The starting design was a nanobody of 114 residues, set against a GAF domain-containing protein from Actinomycetota. All structures and binding outcomes described here were computed, not measured.

Target sequence: MLGLRRKRKDDVDAQVVLENLQRLEAVNATHLIGSEPRPEFDDLAEKASDALRAPMAFLSIVTADRTHLVGAAGLDGELEEVRQVACEESYCQHVVAFDDVLVVDNALADSLVADHPATADGVRAYLGVPIRKNGHTIGSFCVVDRKPRRWTDRNLATLEALAAQVTEAIG

Starting nanobody: QVQLVESGGGLVQVGGSLRLSCVVSGSIRKGSIMGWYRQAPGKRREMVADISYRGYPNYAGSVKGRFTISRDNAKKTSYLQMNNVKPEDTGVYYCRLLRLDSYWGQGTQVTVSS

Predicted structure:
């Protein structure tokens, strides 16, 4: 019953996609990695958190090995300070690898992520849409909950509308 | 329980070299990032270098070209090779294991003297 979340029959090697040089050139062209924080991305994450009633939301920009939380709502502790995790510690790598929406209603029941480090640390629900630049998927705009959810088509449409604003702000 | 133990700190002359090591006791998960931070007297702790589980390094601009980070996943160890050291490299160097939360070592002093 997770109709918006579907693995392709021929699974893509995620690391090959993440390390693709043309994709990485598109990531670098944003000038978002290592630059000063831009408040509009935090504001858009906060709008997504509010609109989908999820405690956390992120604009994630994904390199070959790291996921940079360029916009964030609901972070605390050292992660708010550091604003990055290894790609293996975020579901956002899958949005990039599949170039598709990732819908996780209950992480403990989802074979893609049941054994994932973020699930071990308490993530239970995730809805993420691809962010693209120059024809390449560079990241994910997502909401996250520590409780299971039933993500609806309306939830997805709302997140996609905010993601369009994110894409415009990136340029 | 994860613990980090730094070693290799000490006194080094300007232009010299020093190698720091950090050994992790406990489990290193796939996805862990191992790093080195430093704190000079009167300054905030700053990133020096880190390296992902897959071996992708990042460096602070002030050390790029002079320092090299590496890791040995089998030994649960990261190394910071400090070459051509400068007085501004003086400080306490901390090992960090960065995950969704972080673990820190106790720090090792590096003092660069003329």
């Amino acid at each position: 019953m997770l109709g918006l979340r579907r693995k392709r029959k021929d699974d893509v090697d995620a690391q090959v996609v993440l390390e693709n040089l043309q994709r990485l050139e598109a990531v670098n062209a944003t000038h978002l990695i290592g630059s000063e924080p831009r408040p509009e991305f935090d504001d858009l994450a906060e709008k997504a958190s509010d609109a989908l009633r999820a405690p956390m939301a992120f604009l994630s920009i994904v390199t070959a090995d790291r996921t940079h939380l360029v916009g964030a709502a609901g972070l605390d502790g050292e992660l708010e300070e550091v604003r990055q995790v290894a790609c293996e510690e975020s579901y956002c790598q899958h949005v990039v690898a599949f170039d598709d929406v990732l819908v996780v209603d209950n992480a403990l029941a989802d074979s893609l992520v049941a054994d994932h480090p973020a699930t071990a640390d308490g993530v239970r629900a995730y809805l993420g849409v691809p962010i693209r630049k120059n024809g390449h998927t560079i990241g994910s705009f997502c909401v996250v909950d520590r409780k299971p959810r039933r993500w609806t088509d309306r939830n997805l449409a709302t997140l996609e509308a905010l993601a369009a604003q994110v894409t415009e702000a990136i340029g | 329980q994860v613990q980090l133990v730094e070693s290799g700190g000490g006194l080094v002359q300007v232009g010299g070299s020093l190698r720091l090591s950090c050994v992790v006791s406990g489990s290193i998960r796939k996805g862990s990032i191992m790093g080195w931070y430093r704190q000079a007297p009167g300054k905030r702790r700053e990133m020096v270098a880190d390296i992902s589980y897959r071996g992708y390094p990042n460096y602070a601009g002030s050390v790029k070209g002079r320092f090299t980070i590496s890791r040995d996943n089998a030994k649960k160890t990261s190394y910071l090779q400090m070459n051509n050291v400068k007085p501004e490299d003086t400080g306490v160097y901390y090992c960090r294991l960065l995950r969704l939360d972080s673990y820190w070592g106790q720090g090792t002093q590096v003092t660069v003297s003329s």

Numbering runs sequentially along each chain, not by an antibody scheme. The nanobody met a largely acidic surface with all three CDR loops. In CDR1, Arg29 paired with the target's Asp121, and Ile33 lay against its Arg66 and Ala86. In CDR2, Asp50, Ser52 and Tyr56 gathered around the target's Asp65 and Arg66, while Arg54 reached its Gln15 and Glu88. In CDR3, Leu98 rested on the target's Val82 and Leu100 on its Glu89. Arg96, Ser102 and framework Trp104 converged on the target's Glu78. This design was the first lead.

## Design 1: Leu100 to Arg

Leu100, in CDR3, packed against the target's Glu89, Ala118 and Asp121, and made a backbone hydrogen bond to Glu89. Against the current lead, the Arg version was predicted to be far worse. The model could not place it with confidence. Acidic neighbours might seem to invite Arg, but this spot may need compact, nonpolar packing more than charge.

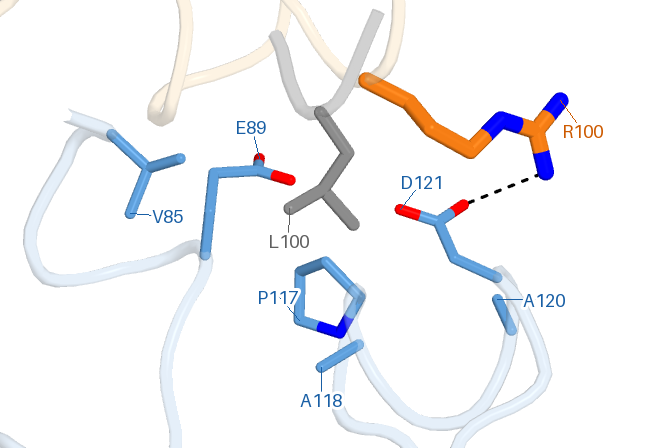
Leu100 to Arg near the target's Glu89, Ala118 and Asp121, with the old side chain gray, the new one orange and target residues blue. Each close-up shows one of several predicted models, with close polar atoms joined by dashes; a bond that most other predictions lack is treated as absent in the text.

## Design 2: Ile33 to Asp

Ile33, in CDR1, lay against the target's strand residues Arg66 and Ala86. Once it became Asp, the predicted interaction was severely undermined. No reliable pose emerged. Burying a carboxylate costs it its water, and the nearby Arg66 apparently could not repay that cost.

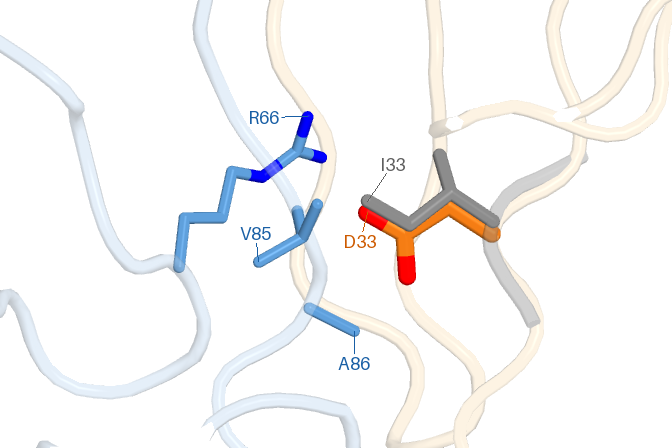
Ile33 to Asp, overlaid on the earlier pose, with the target's Arg66, Val85 and Ala86.

## Design 3: Tyr56 to Asn

Tyr56, in CDR2, hydrogen-bonded to the target's Glu19, covered Ala64 and Asp65, and made a backbone hydrogen bond to Arg66. The prediction for Asn was reduced binding. Its placement was uncertain. Asn can form hydrogen bonds, but probably lacks the ring's reach and broad packing surface.

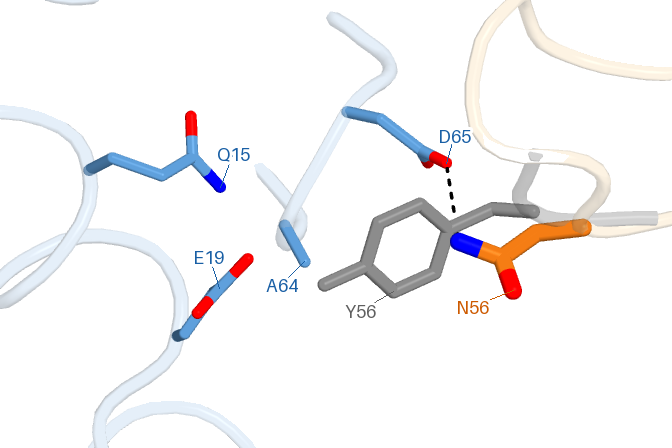
Tyr56 to Asn beside the target's Glu19, Ala64 and Asp65.

## Design 4: Asp50 to Gly

Asp50, in CDR2, formed a salt bridge with the target's Arg66. Compared with the current lead, Gly came out far worse in the prediction. The complex had no dependable arrangement. Removing the side chain presumably left Arg66 in the interface without its countercharge.

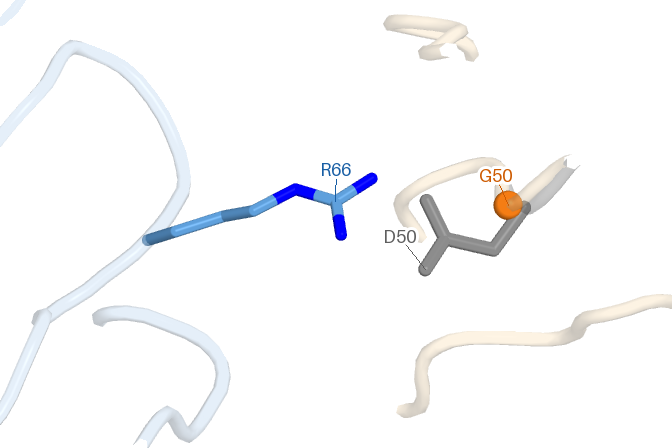
Asp50 to Gly, overlaid on the earlier pose, with the target's Arg66.

## Design 5: Ile33 to Pro

This edit returned to Ile33, the CDR1 residue resting on the target's Arg66 and Ala86. With Pro there, the modelled interaction was greatly weakened. The pose was unresolved. Pro is nonpolar, but it is shorter and constrains the backbone, so, taken with Asp, it suggested that both Ile's shape and its hydrophobicity mattered.

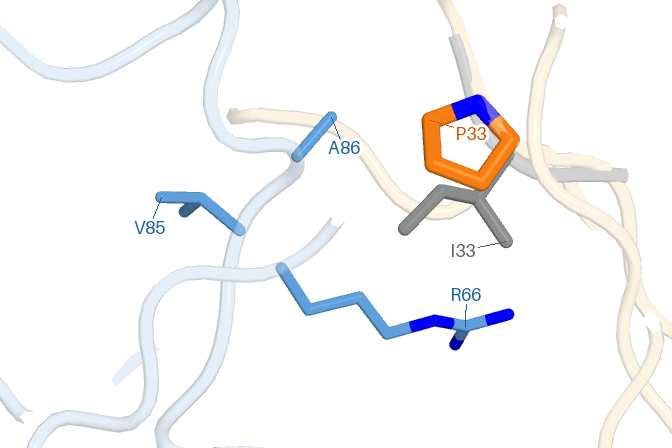
Ile33 to Pro, overlaid on the earlier pose, near the target's Arg66, Val85 and Ala86.

## Design 6: Asp50 to Ser

Ser put a small hydroxyl where Asp50 had paired with the target's Arg66. The computed verdict was a large loss of binding. The model settled on no trustworthy pose. A neutral hydrogen-bonding group was apparently a poor substitute for a full negative charge.

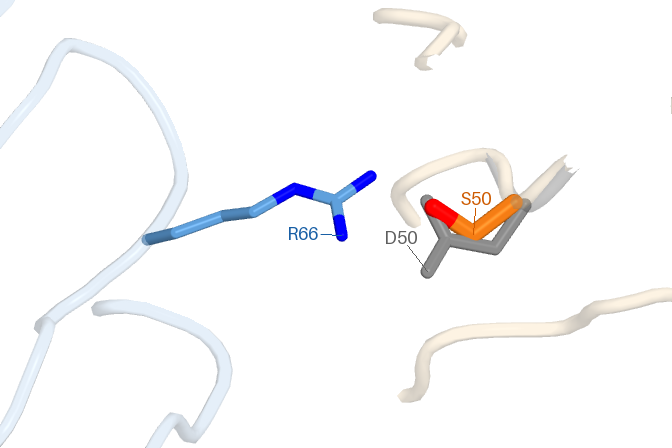
Ser in place of Asp50, overlaid on the earlier pose, beside the target's Arg66.

## Design 7: Gly31 to Leu

Gly31, in CDR1, only grazed the target's Ala86, Glu88 and Glu89. Beside the current lead, Leu was predicted to be far worse. It could not be positioned reliably. There may have been no room for a side chain, or the loop may have needed a backbone shape that Gly adopts easily.

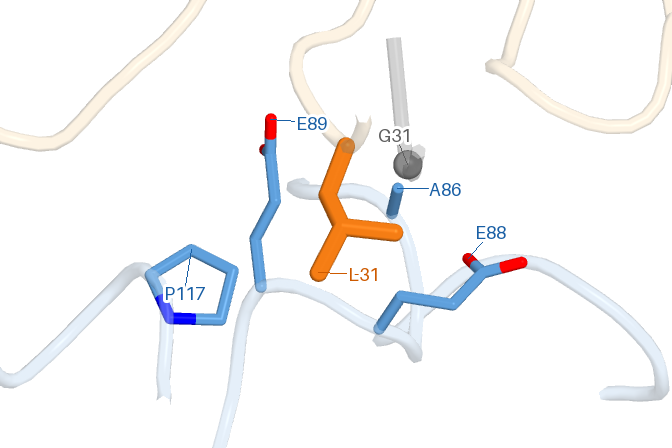
Gly31 to Leu among the target's Ala86, Glu88, Glu89 and Pro117.

## Design 8: Arg99 to Lys

Arg99, in CDR3, made only glancing contact with the target's Glu89. After the edit to Lys, the predicted interaction was weakened. The binding geometry was left in doubt. Since the charge was kept, Arg's flat guanidinium group, with its several hydrogen-bond donors, may have mattered, though so light a contact explains little.

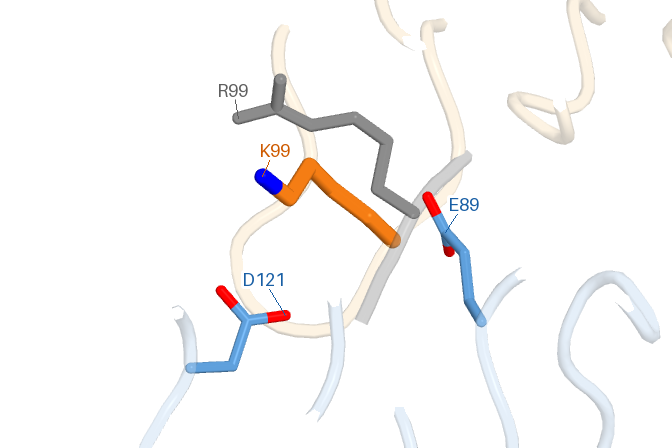
Arg99 to Lys near the target's Glu89 and Asp121.

## Design 9: Tyr56 to Arg and Leu100 to Ile

Tyr56 spanned the target's Glu19 and its Ala64 to Arg66 stretch, while Leu100 sat against Glu89, Ala118 and Asp121. Together, the edits were expected to reduce binding. No convincing pose was found. Losing the ring or moving the branch point of Leu could each have disturbed packing, and the two effects could not be separated.

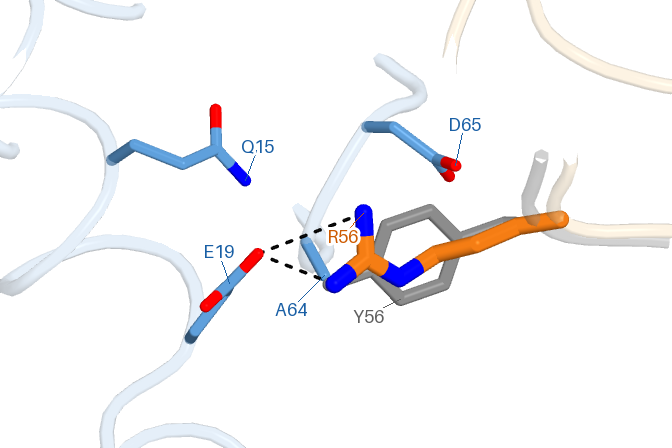
Tyr56 to Arg beside the target's Gln15, Glu19, Ala64 and Asp65.

## Design 10: Asp50 to Gln

Gln offered a longer, neutral amide in place of Asp50, the partner of the target's Arg66. Relative to the current lead, the prediction was far worse. The nanobody's position was uncertain. As with Ser, polarity without charge seemed insufficient.

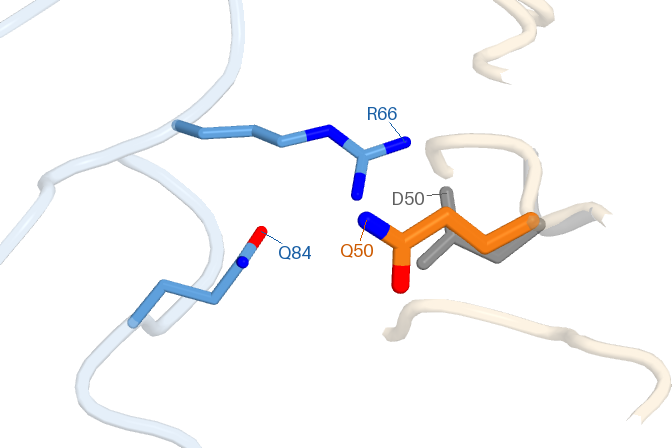
Asp50 to Gln, overlaid on the earlier pose, with the target's Arg66 and Gln84.

## Design 11: Asp50 to Trp

Here a large aromatic ring replaced Asp50 opposite the target's Arg66. Once the edit was made, the computed interaction was badly undermined. No credible arrangement resulted. Trp can stack against Arg, but it gave up the salt bridge and may also have crowded the site.

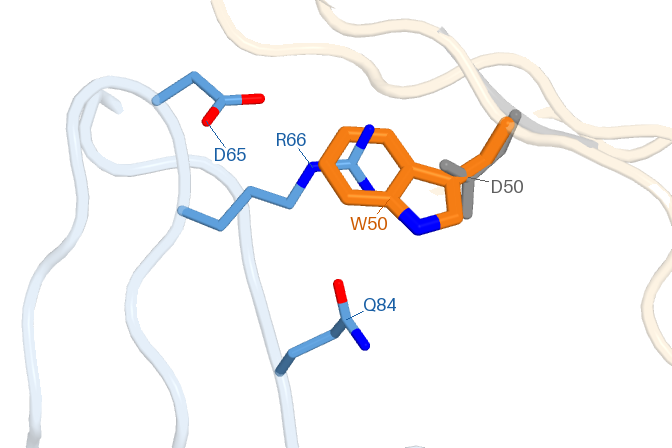
Asp50 to Trp, overlaid on the earlier pose, near the target's Asp65, Arg66 and Gln84.

## Design 12: Ser52 to Pro and Tyr56 to Glu

In CDR2, Ser52 hydrogen-bonded to and packed against the target's Asp65, which Tyr56 also covered along with Ala64. The pair was predicted to reduce binding sharply. The model gave no firm placement. Pro removed a hydroxyl, and Glu brought negative charge near the target's Glu19 and Asp65, so either could have been responsible.

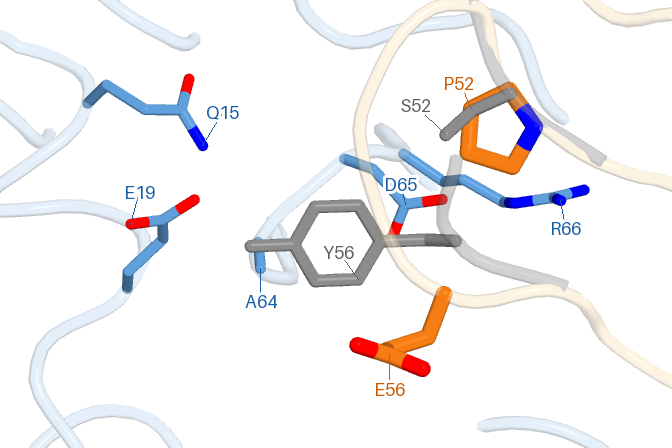
Ser52 to Pro and Tyr56 to Glu, overlaid on the earlier pose, with the target's Glu19, Ala64, Asp65 and Arg66.

## Design 13: Arg29 to Tyr

Arg29, in CDR1, formed a salt bridge with Asp121, on a target helix. Against the current lead, Tyr was predicted to be far better, and the edit was carried forward.

Tyr29 itself made no lasting contact with the target. New packing appeared elsewhere: Ile33 on the target's Val85, Ser52 on its Arg66 and Tyr53 on its Glu88. The edit may have let the loops seat more closely, and the old salt bridge was evidently dispensable.

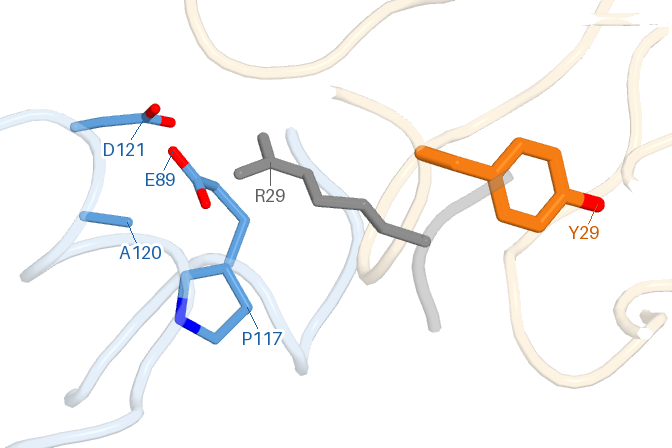
Arg29 to Tyr, shown with the target's Glu89, Pro117, Ala120 and Asp121.

## Design 14: Asp50 to Tyr and Tyr53 to Arg

In the current lead, now carrying Tyr29, Asp50 paired with the target's Arg66 and Tyr53 leaned on its Glu88. With both edits made, the modelled interaction was severely weakened. The pose could not be trusted. The earlier Asp50 edits made the lost salt bridge a likely cause, but Arg53 was never tested alone.

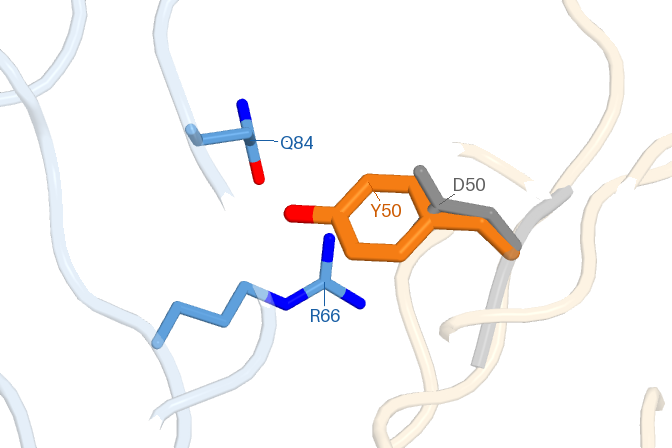
Asp50 to Tyr, overlaid on the earlier pose, beside the target's Arg66 and Gln84.

## Design 15: Tyr53 to Ile

Tyr53, in CDR2, packed against Glu88 on a target helix. The predicted effect of Ile was a large drop in binding. Ile53 still touched Glu88, but neighbouring Ser52 lost its packing on the target's Arg66. The flat ring may have helped position CDR2, although this small contact change hardly explains so large a drop.

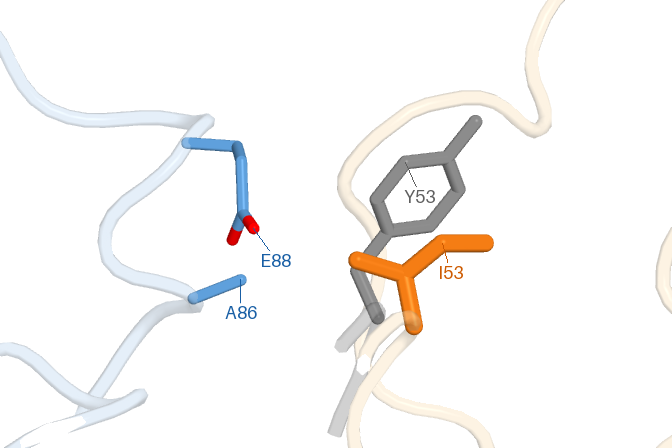
Tyr53 to Ile near the target's Ala86 and Glu88.

## Design 16: Asp101 to Asn

Asp101, in CDR3, had no persistent contact with the target. Compared with the current lead, Asn was predicted to be better, and it was kept alongside Tyr29.

Asn101 made no steady contact either. However, Arg99 gained a hydrogen bond to the backbone of the target's Pro117, while Tyr56 lost its packing on Ala64. Removing a negative charge may have eased repulsion from the acidic surface or left Arg99 freer to reach the target.

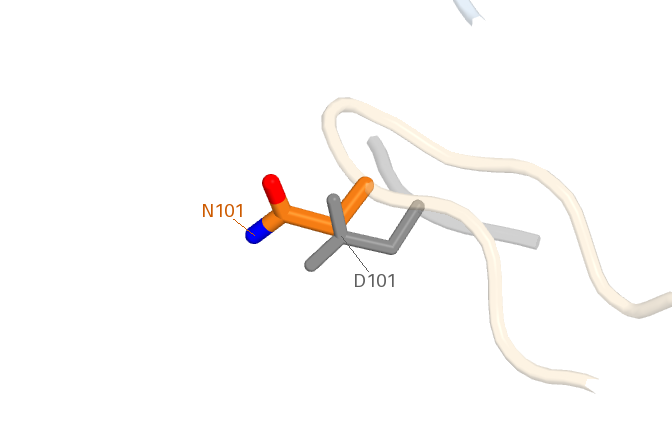
Asp101 to Asn, with no target residue near enough to be drawn.

## Design 17: Asn58 to Gln and Leu98 to Ile

Asn58, in CDR2, just brushed the target's Arg66, and Leu98, in CDR3, packed on its helical Val82. Once both edits were made, the predicted interaction was strengthened, and both were retained.

Gln58 now packed on Arg66, plausibly through its extra length, and Ile98 kept the nonpolar contact with Val82. Arg96 gained a hydrogen bond to the backbone of the target's Glu78. Meanwhile, Ile33 lost its packing on Arg66 and Tyr56 its hydrogen bond to Glu19. Neither edit could be credited alone.

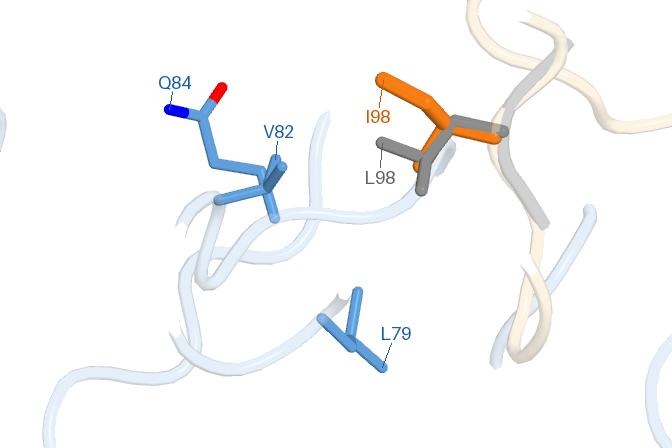
Leu98 to Ile beside the target's Leu79, Val82 and Gln84.

## What this target wants from a binder

Design 17 was the best overall, combining Tyr29, Gln58, Ile98 and Asn101. It was predicted to bind far better than the start, with a confidently modelled interface.

Final nanobody: QVQLVESGGGLVQVGGSLRLSCVVSGSIYKGSIMGWYRQAPGKRREMVADISYRGYPQYAGSVKGRFTISRDNAKKTSYLQMNNVKPEDTGVYYCRLIRLNSYWGQGTQVTVSS

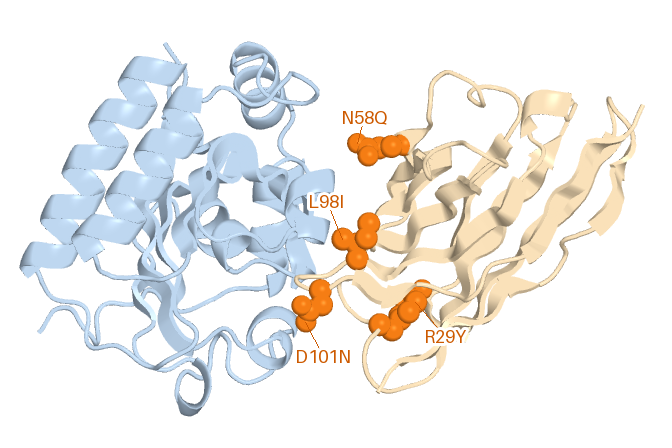
The final complex, with the target pale blue, the binder pale orange and the side chains that differ from the start as orange spheres.

The predictions favored Asp at binder position 50, opposite the target's Arg66, since every replacement tried fared far worse. Around that pair, Ser52 hydrogen-bonded to the target's Asp65, Tyr56 laid its ring on the same residue, and Gln58 packed on Arg66. Tyr was preferred to Ile at position 53, against Glu88.

Positive charge sat at specific sites in the final model. The binder's Arg54 paired with the target's Glu88, Arg96 with Glu78, and Arg99 with Glu89 and Asp121. Of these, only Arg99 was edited, and Lys was predicted to be inferior. The binder's Ser102 and Trp104 also met Glu78, but went untested.

Elsewhere the predictions favored well-fitted aliphatic side chains: Ile33 on the target's Gln84 to Ala86 strand, Ile or Leu at 98 on Val82, and Leu100 against Glu89 and Asp121. Just off the interface, they preferred Tyr to Arg at 29 and neutral Asn to Asp at 101.

They argued against bulk at Gly31, Asp or Pro at 33, and giving up the ring at 56. They also argued against adding Arg merely because target acids lay nearby, as at position 100.